# Editing a nanobody against a bacterial clan AA aspartic protease

The nanobody covers a patch of strands and loops on its target, a bacterial clan AA aspartic protease. This surface offers an exposed strand edge, several hydrophobic side chains and an arginine. Nothing here has been assayed; every structure and every effect on binding is a model's prediction.

Target: MISGFVSSHDEAIIELNVRGPGSRSLSVEAVIDTGFNRSLTLPHDQIEILGLEWRSRGQALLADGTVSVFDVYDATVDWNGEQRSLEIHEADSTPLVGMELIKGYELRIQVTEGGAVTLERLS

Starting nanobody: QVQLQESGGGLVQAGDSLRLSCAASGRIPSNFHGGWFRQAPGKEREFVAASTATIKYGDSVKGRFTISRNNAKNTVYLQMNSLKPEDTAVYYCVALEFLAYLPDGGRAYEIYWGQGTQVTVSS

Structure prediction before any mutation:
Amino acid sequence: MISGFVSSHDEAIIELNVRGPGSRSLSVEAVIDTGFNRSLTLPHDQIEILGLEWRSRGQALLADGTVSVFDVYDATVDWNGEQRSLEIHEADSTPLVGMELIKGYELRIQVTEGGAVTLERLS
Amino acid sequence: QVQLQESGGGLVQAGDSLRLSCAASGRIPSNFHGGWFRQAPGKEREFVAASTATIKYGDSVKGRFTISRNNAKNTVYLQMNSLKPEDTAVYYCVALEFLAYLPDGGRAYEIYWGQGTQVTVSS
């Protein structure tokens, strides 16, 4: 079971350990966002600290109609007592946990400040 | 993942109308977000239209082009009226998936590109 809490800004927050090469790791606070379909986003500085291996480049449409580039990296996370390989999408924002990473889990959110957030594996 | 197929391109005269279609298949969200870009010879790709949470148009096509969609067919359309020779370009359908929030609260969308369809407007 993975546990977290609802912040004063009404966001469901969990903490996860992200691993890079050379025994590098970082504890990351991330917002669960069910509208995000991939696994995990990280800002550039955390990707650099971890030394993550580059995988590919994508393009994003911004609110003003312009196109920006973003990079995708490989990483491993500690996830419910196991190590899990995943792709990191670089984004200059609060890290997001998406539906791809939580697939196979029941998400429960007590939506009030300090409320419990739980992810339990579906049988 | 998502696969895009454009159709409806061709050769037309200035002042004519043309309707482009883009059918999506494969892994498609329930609320299909779609858009159009174009690239004229020797120029950079230019934003034309997007249908996400809101509808947005590039400045050069406002009032002449209309984006619409048929969710049952996972198809997005671009109705192009009052065509000009300057509208000659390869038109690319795009699929848009939410990626991140911007610092100003707007949304960034990852772009998945179609193969393009040629539109040629003669005088």

Numbering is sequential along each chain, not by antibody convention. At the start, the binder's CDR3 loop pairs with the backbone of target Gln59 and Leu61, and binder Glu97 forms a salt bridge with target Arg38. Each variant edits the reference, meaning the best nanobody so far.

## Tyrosine in place of Arg107, proline in place of Ala108

Is this variant a weaker or stronger partner for the target?

Prediction: Much weaker, it appears.

Both CDR3 positions only graze the region around target Leu61, before and after. Elsewhere, binder Phe98 and Leu99 gain backbone hydrogen bonds to target Asn37 but lose packing against target Phe36, Leu96 and His89. Proline may strain the loop, though the edits cannot be separated.

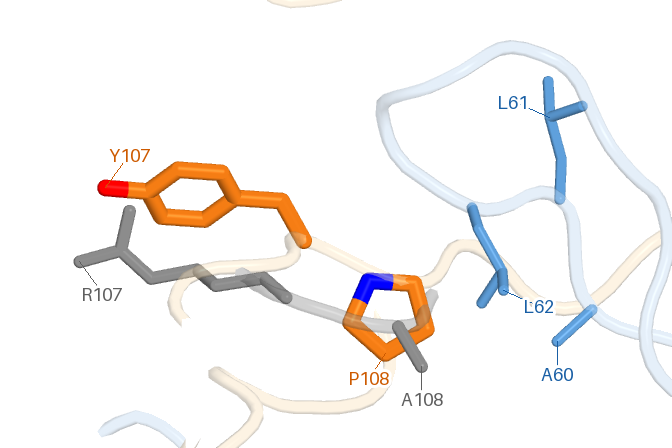
Tyrosine in place of Arg107 and proline in place of Ala108, with old side chains gray, new ones orange, and target Ala60, Leu61 and Leu62 blue. Each close-up shows one of several predicted models, with close polar atoms joined by dashes; only those that persist from model to model count as bonds in the text.

## Tyrosine in place of His33

This edit would impair recognition of the target. True?

Prediction: Not true; recognition would improve.

Neither CDR1 side chain holds a lasting target contact. In CDR3, however, Phe98 and Leu99 leave target Phe36, Leu96 and His89: Phe98 settles against target Asn37, while Leu99 pairs with that residue's backbone and leans on target Arg38. The benefit may therefore be indirect, through loop positioning. Tyr33 is carried forward.

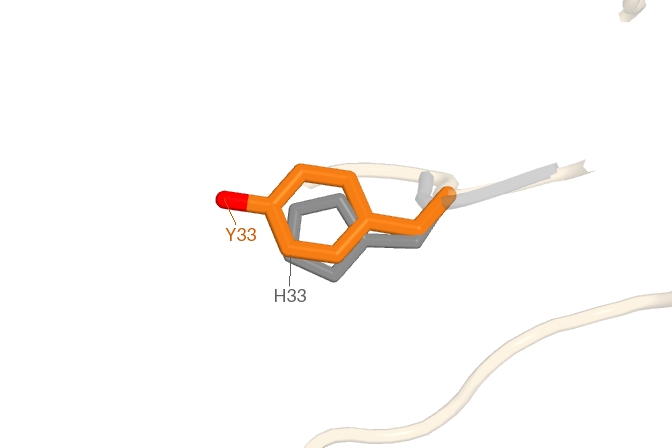
Tyrosine in place of His33, with the old binder laid onto the new pose.

## Arginine in place of Tyr109

Relative to the reference, does this variant bind more tightly or more loosely?

Prediction: More loosely.

Either residue makes the same backbone hydrogen bond with target Leu61, so the contacts do not explain the loss. Perhaps the aromatic ring helps shape CDR3.

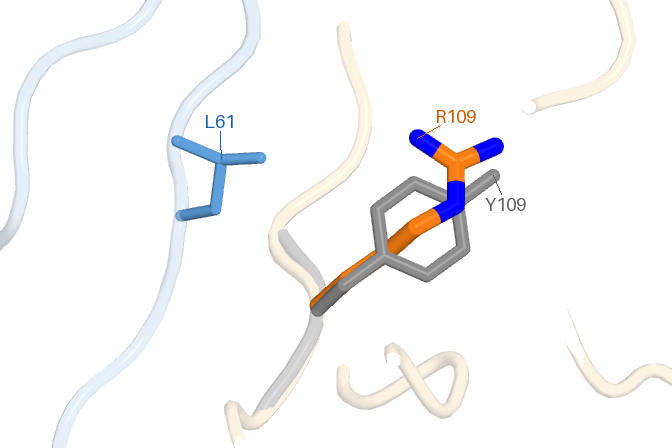
Arginine in place of Tyr109, beside target Leu61.

## Glutamate in place of Asn31

Gain, loss or no change?

Prediction: Gain.

This CDR1 position has no persistent target contact in either form, but binder Phe98 gains a backbone hydrogen bond to target Arg38. An indirect effect on CDR3 is again plausible. Glu31 joins Tyr33 in the reference.

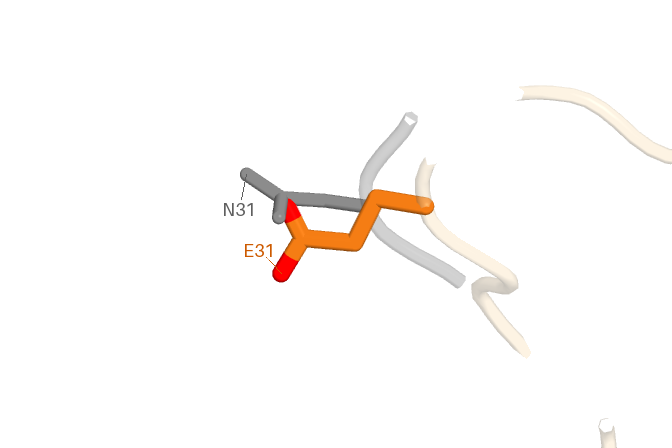
Glutamate in place of Asn31, with no target residue near enough to draw.

## Valine in place of Leu99

Does valine make a weaker or stronger partner?

Prediction: Far weaker, it appears.

Valine keeps the backbone bond to target Asn37 and the contact with Arg38, but rests on target Phe36 instead of Phe70. Being one carbon shorter, it probably cannot reach that ring. A new backbone bond between binder Arg107 and target Ala63 does not compensate.

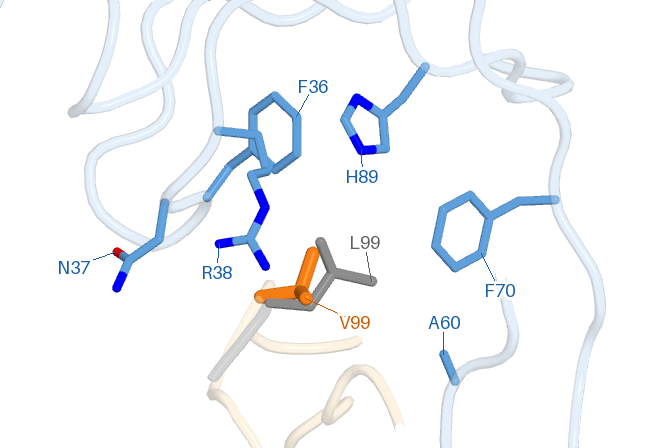
Valine in place of Leu99, among target Phe36, Asn37, Arg38 and Phe70.

## Valine in place of Ile28

This edit would impair recognition. True?

Prediction: Not true; recognition stays about level.

Neither side chain steadily engages the target, so trimming a carbon from this CDR1 residue seems to matter little. Ile28 stays.

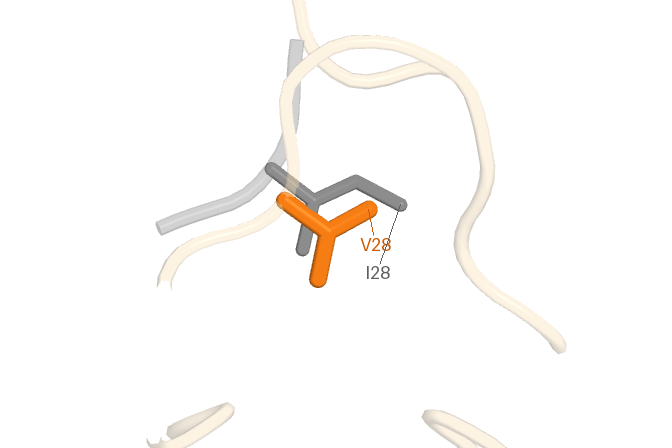
Valine in place of Ile28, with no target residue in range.

## Methionine in place of Gly106

Is this a tighter or looser binder than the reference?

Prediction: Looser.

Glycine merely brushes target Ala63. Methionine lies against target Leu62 and Ala63, and binder Arg107 gains a backbone bond to the latter. Added contacts do not explain a loss; the loop may need glycine's backbone freedom.

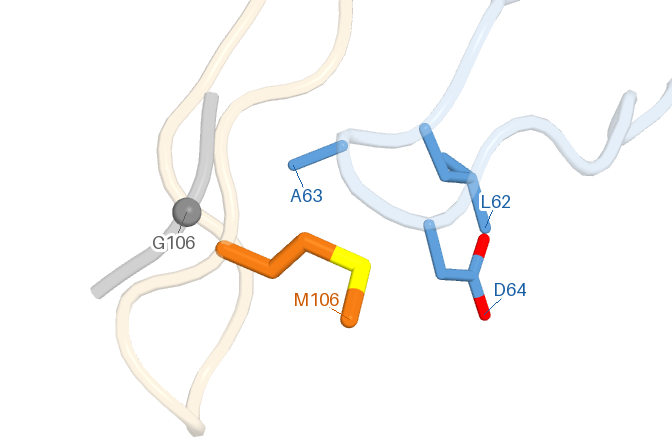
Methionine in place of Gly106, near target Leu62, Ala63 and Asp64.

## Threonine in place of Leu102

Gain, loss or no change from threonine?

Prediction: Essentially no change.

Both residues only skim target Leu62, so a smaller, more polar side chain presumably has little packing to forfeit. The reference keeps Leu102.

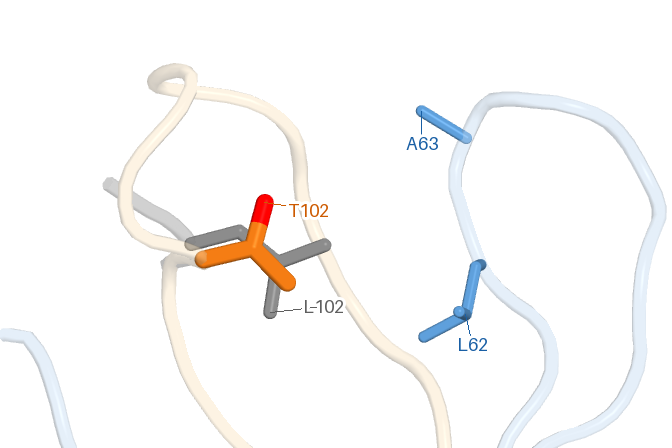
Threonine in place of Leu102, near target Leu62 and Ala63.

## Aspartate in place of Glu97, methionine in place of Ala100

Is this variant a weaker or stronger partner?

Prediction: Stronger, it appears.

Aspartate preserves the salt bridge to target Arg38 on a shorter arm, and methionine, like alanine, sits against target Phe36. A less mobile acid could steady the bridge, and a longer hydrophobic chain could cover more of the ring, but neither edit can be credited alone. Both enter the reference.

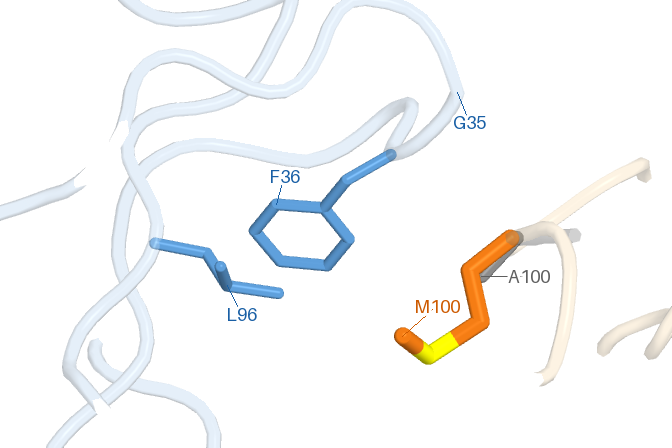
Methionine in place of Ala100, with target Gly35, Phe36 and Leu96.

## Glutamate in place of Leu99

This edit would impair recognition. True?

Prediction: True, and severely.

Glutamate retains the contacts with target Asn37 and Arg38 and adds a hydrogen bond to target His89, yet gives up target Phe70. A polar bond seems a poor trade for hydrophobic packing, especially if the charge is partly buried.

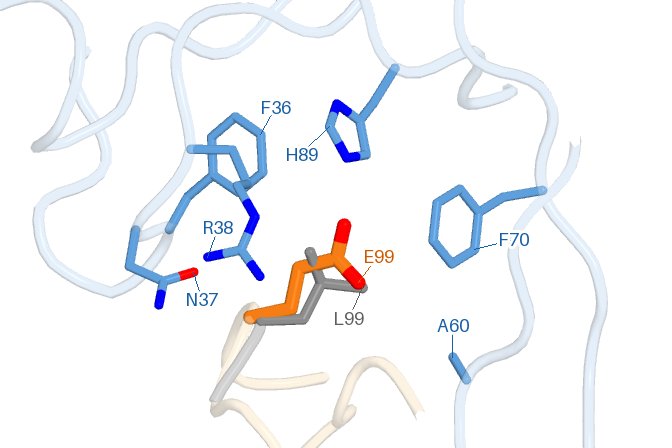
Glutamate in place of Leu99, among target Asn37, Arg38, Phe70 and His89.

## Phenylalanine in place of Leu102

Tighter or looser than the reference?

Prediction: Looser.

The ring presses against target Leu62, which leucine hardly reaches. That contact alone does not account for the result; the rigid bulk may disturb the loop.

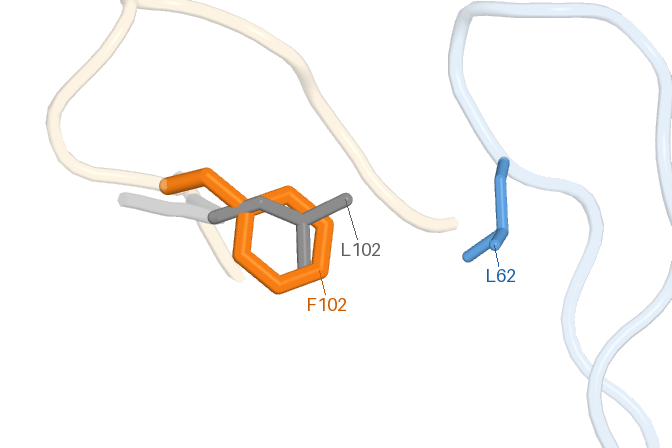
Phenylalanine in place of Leu102, beside target Leu62.

## Isoleucine in place of Leu102

Gain, loss or no change from isoleucine?

Prediction: No appreciable change.

Contact with target Leu62 remains glancing. This position apparently accepts modest side chains, polar or not, more readily than a ring. Leu102 stays.

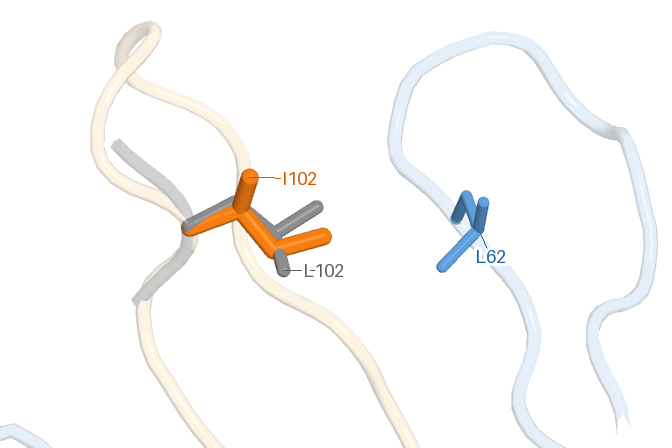
Isoleucine in place of Leu102, beside target Leu62.

## Glycine in place of Leu99

Does glycine make a weaker or stronger partner?

Prediction: Much weaker, it appears.

The backbone bond to target Asn37 survives, but this position loses target Arg38 and Phe70, and the binder shifts. Binder Asp97 trades its salt bridge for a hydrogen bond to target Asn37, while binder Phe98 lets go of target Asn37 and Arg38. Binder Met100 moves onto target Phe70 and His89 without rescuing the variant. Leucine seems to anchor its neighbours too.

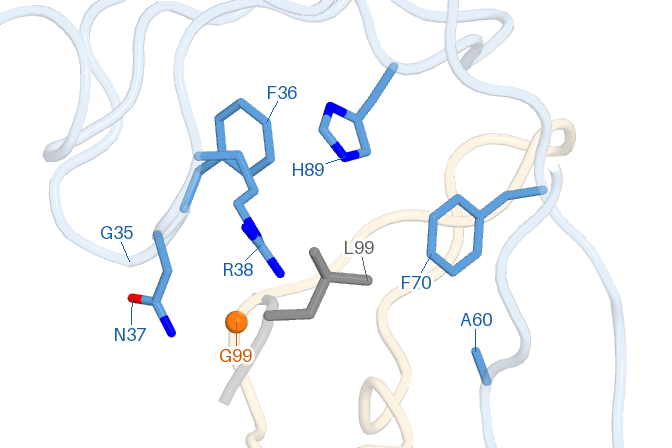
Glycine in place of Leu99, with target Asn37, Arg38, Phe70 and His89.

## Threonine in place of Leu99, isoleucine in place of Arg107

These edits would impair recognition. True?

Prediction: True; recognition would suffer greatly.

Threonine keeps the backbone bond to target Asn37 but exchanges target Arg38 and Phe70 for Phe36. Isoleucine replaces arginine's faint contacts with a backbone bond to target Ala63. Losing Phe70 echoes the other variants at position 99, although both edits may contribute.

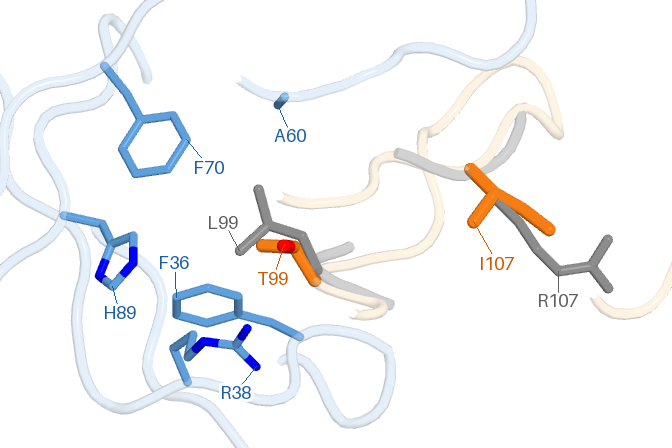
Threonine in place of Leu99 and isoleucine in place of Arg107, with target Phe36, Arg38 and Phe70.

## Leucine in place of Arg107

Is this variant tighter or looser than the reference?

Prediction: Looser.

Arginine only brushes target Leu61, Leu62 and Ala63, whereas leucine forms a backbone bond with Ala63. The contacts leave the loss unexplained, though arginine's charge may suit this lightly engaged position better.

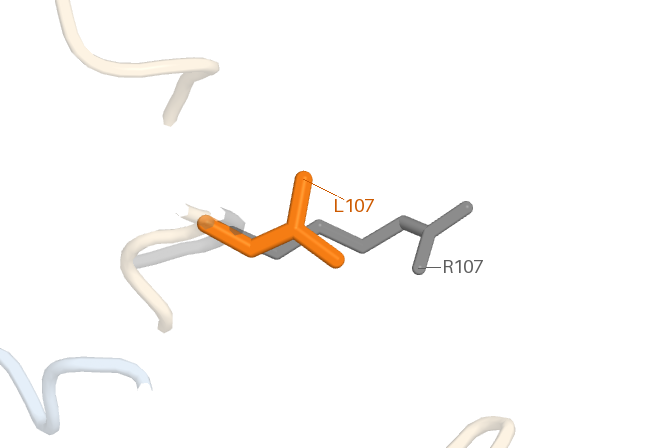
Leucine in place of Arg107, with no target residue close enough to show.

## Tryptophan in place of Phe98, threonine in place of Tyr109

Gain, loss or no change from this pair?

Prediction: A large loss.

In the reference, Phe98 rests on target Gly35 and Asn37 and makes a backbone bond to Arg38, while Tyr109 pairs with target Leu61. The variant cannot be placed reliably on the target, so its contacts are unknown and neither edit can be singled out.

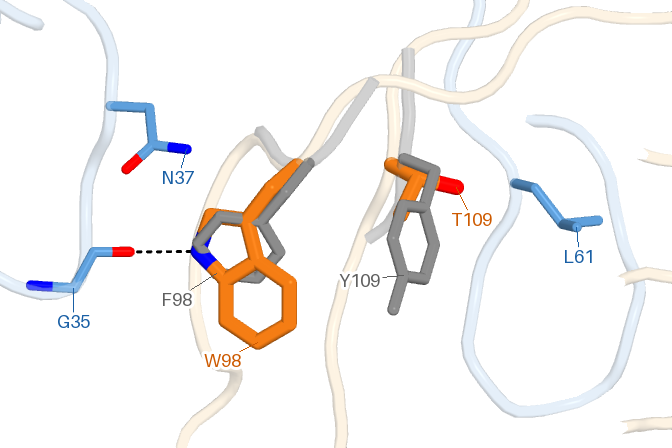
Tryptophan in place of Phe98 and threonine in place of Tyr109, with target Gly35, Asn37 and Leu61.

## Serine in place of Glu110

Does serine make a weaker or stronger partner?

Prediction: Weaker, it appears.

Glutamate forms a salt bridge with target Arg38 and lies against target Phe70. Serine offers only a hydrogen bond to Arg38, suggesting that charge, reach or both matter here.

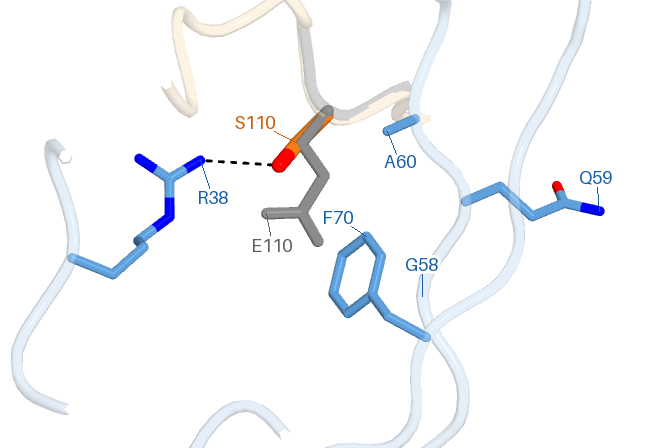
Serine in place of Glu110, near target Arg38, Gln59 and Phe70.

## What this target wants from a binder

The best design carries Glu31, Tyr33, Asp97 and Met100. It is predicted to bind far better than the starting nanobody, through a confidently modelled interface.

Final nanobody: QVQLQESGGGLVQAGDSLRLSCAASGRIPSEFYGGWFRQAPGKEREFVAASTATIKYGDSVKGRFTISRNNAKNTVYLQMNSLKPEDTAVYYCVALDFLMYLPDGGRAYEIYWGQGTQVTVSS

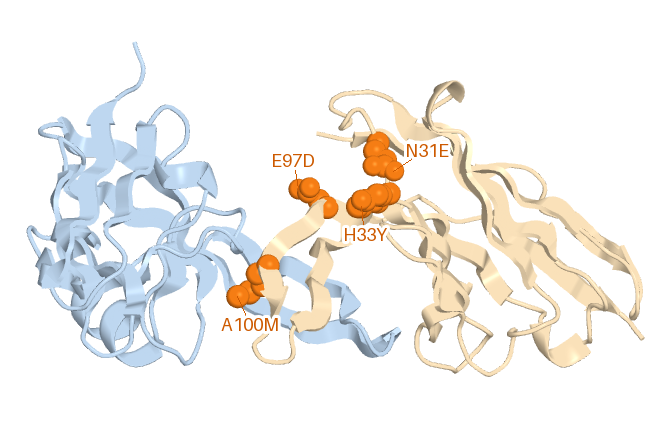
The whole final complex, with the target pale blue, the binder pale orange and the side chains that differ from the start as orange spheres.

The predictions favor a CDR3 that grips two features. Along the strand edge, binder Tyr109 and Ile111 pair with the backbone of target Leu61 and Gln59, supported by binder Phe37, Phe47, Leu96 and Trp113. At the target loop from Gly35 to Arg38, acidic Asp97 and Glu110 of the binder engage the arginine, while its Phe98, Leu99, Met100 and Tyr101 supply hydrophobic packing. Leucine is strongly preferred at position 99, where it alone among the residues tried reaches target Phe70. In CDR1, the predictions favor Glu31 and Tyr33, apparently for indirect reasons.

They disfavor shortening or charging binder position 99, placing phenylalanine at 102, and the replacements tried for Gly106, Arg107, Tyr109 and Glu110. Extra contact with target Leu62 or Ala63 never accompanies a predicted gain, so a new contact should be weighed against what it may cost the loop.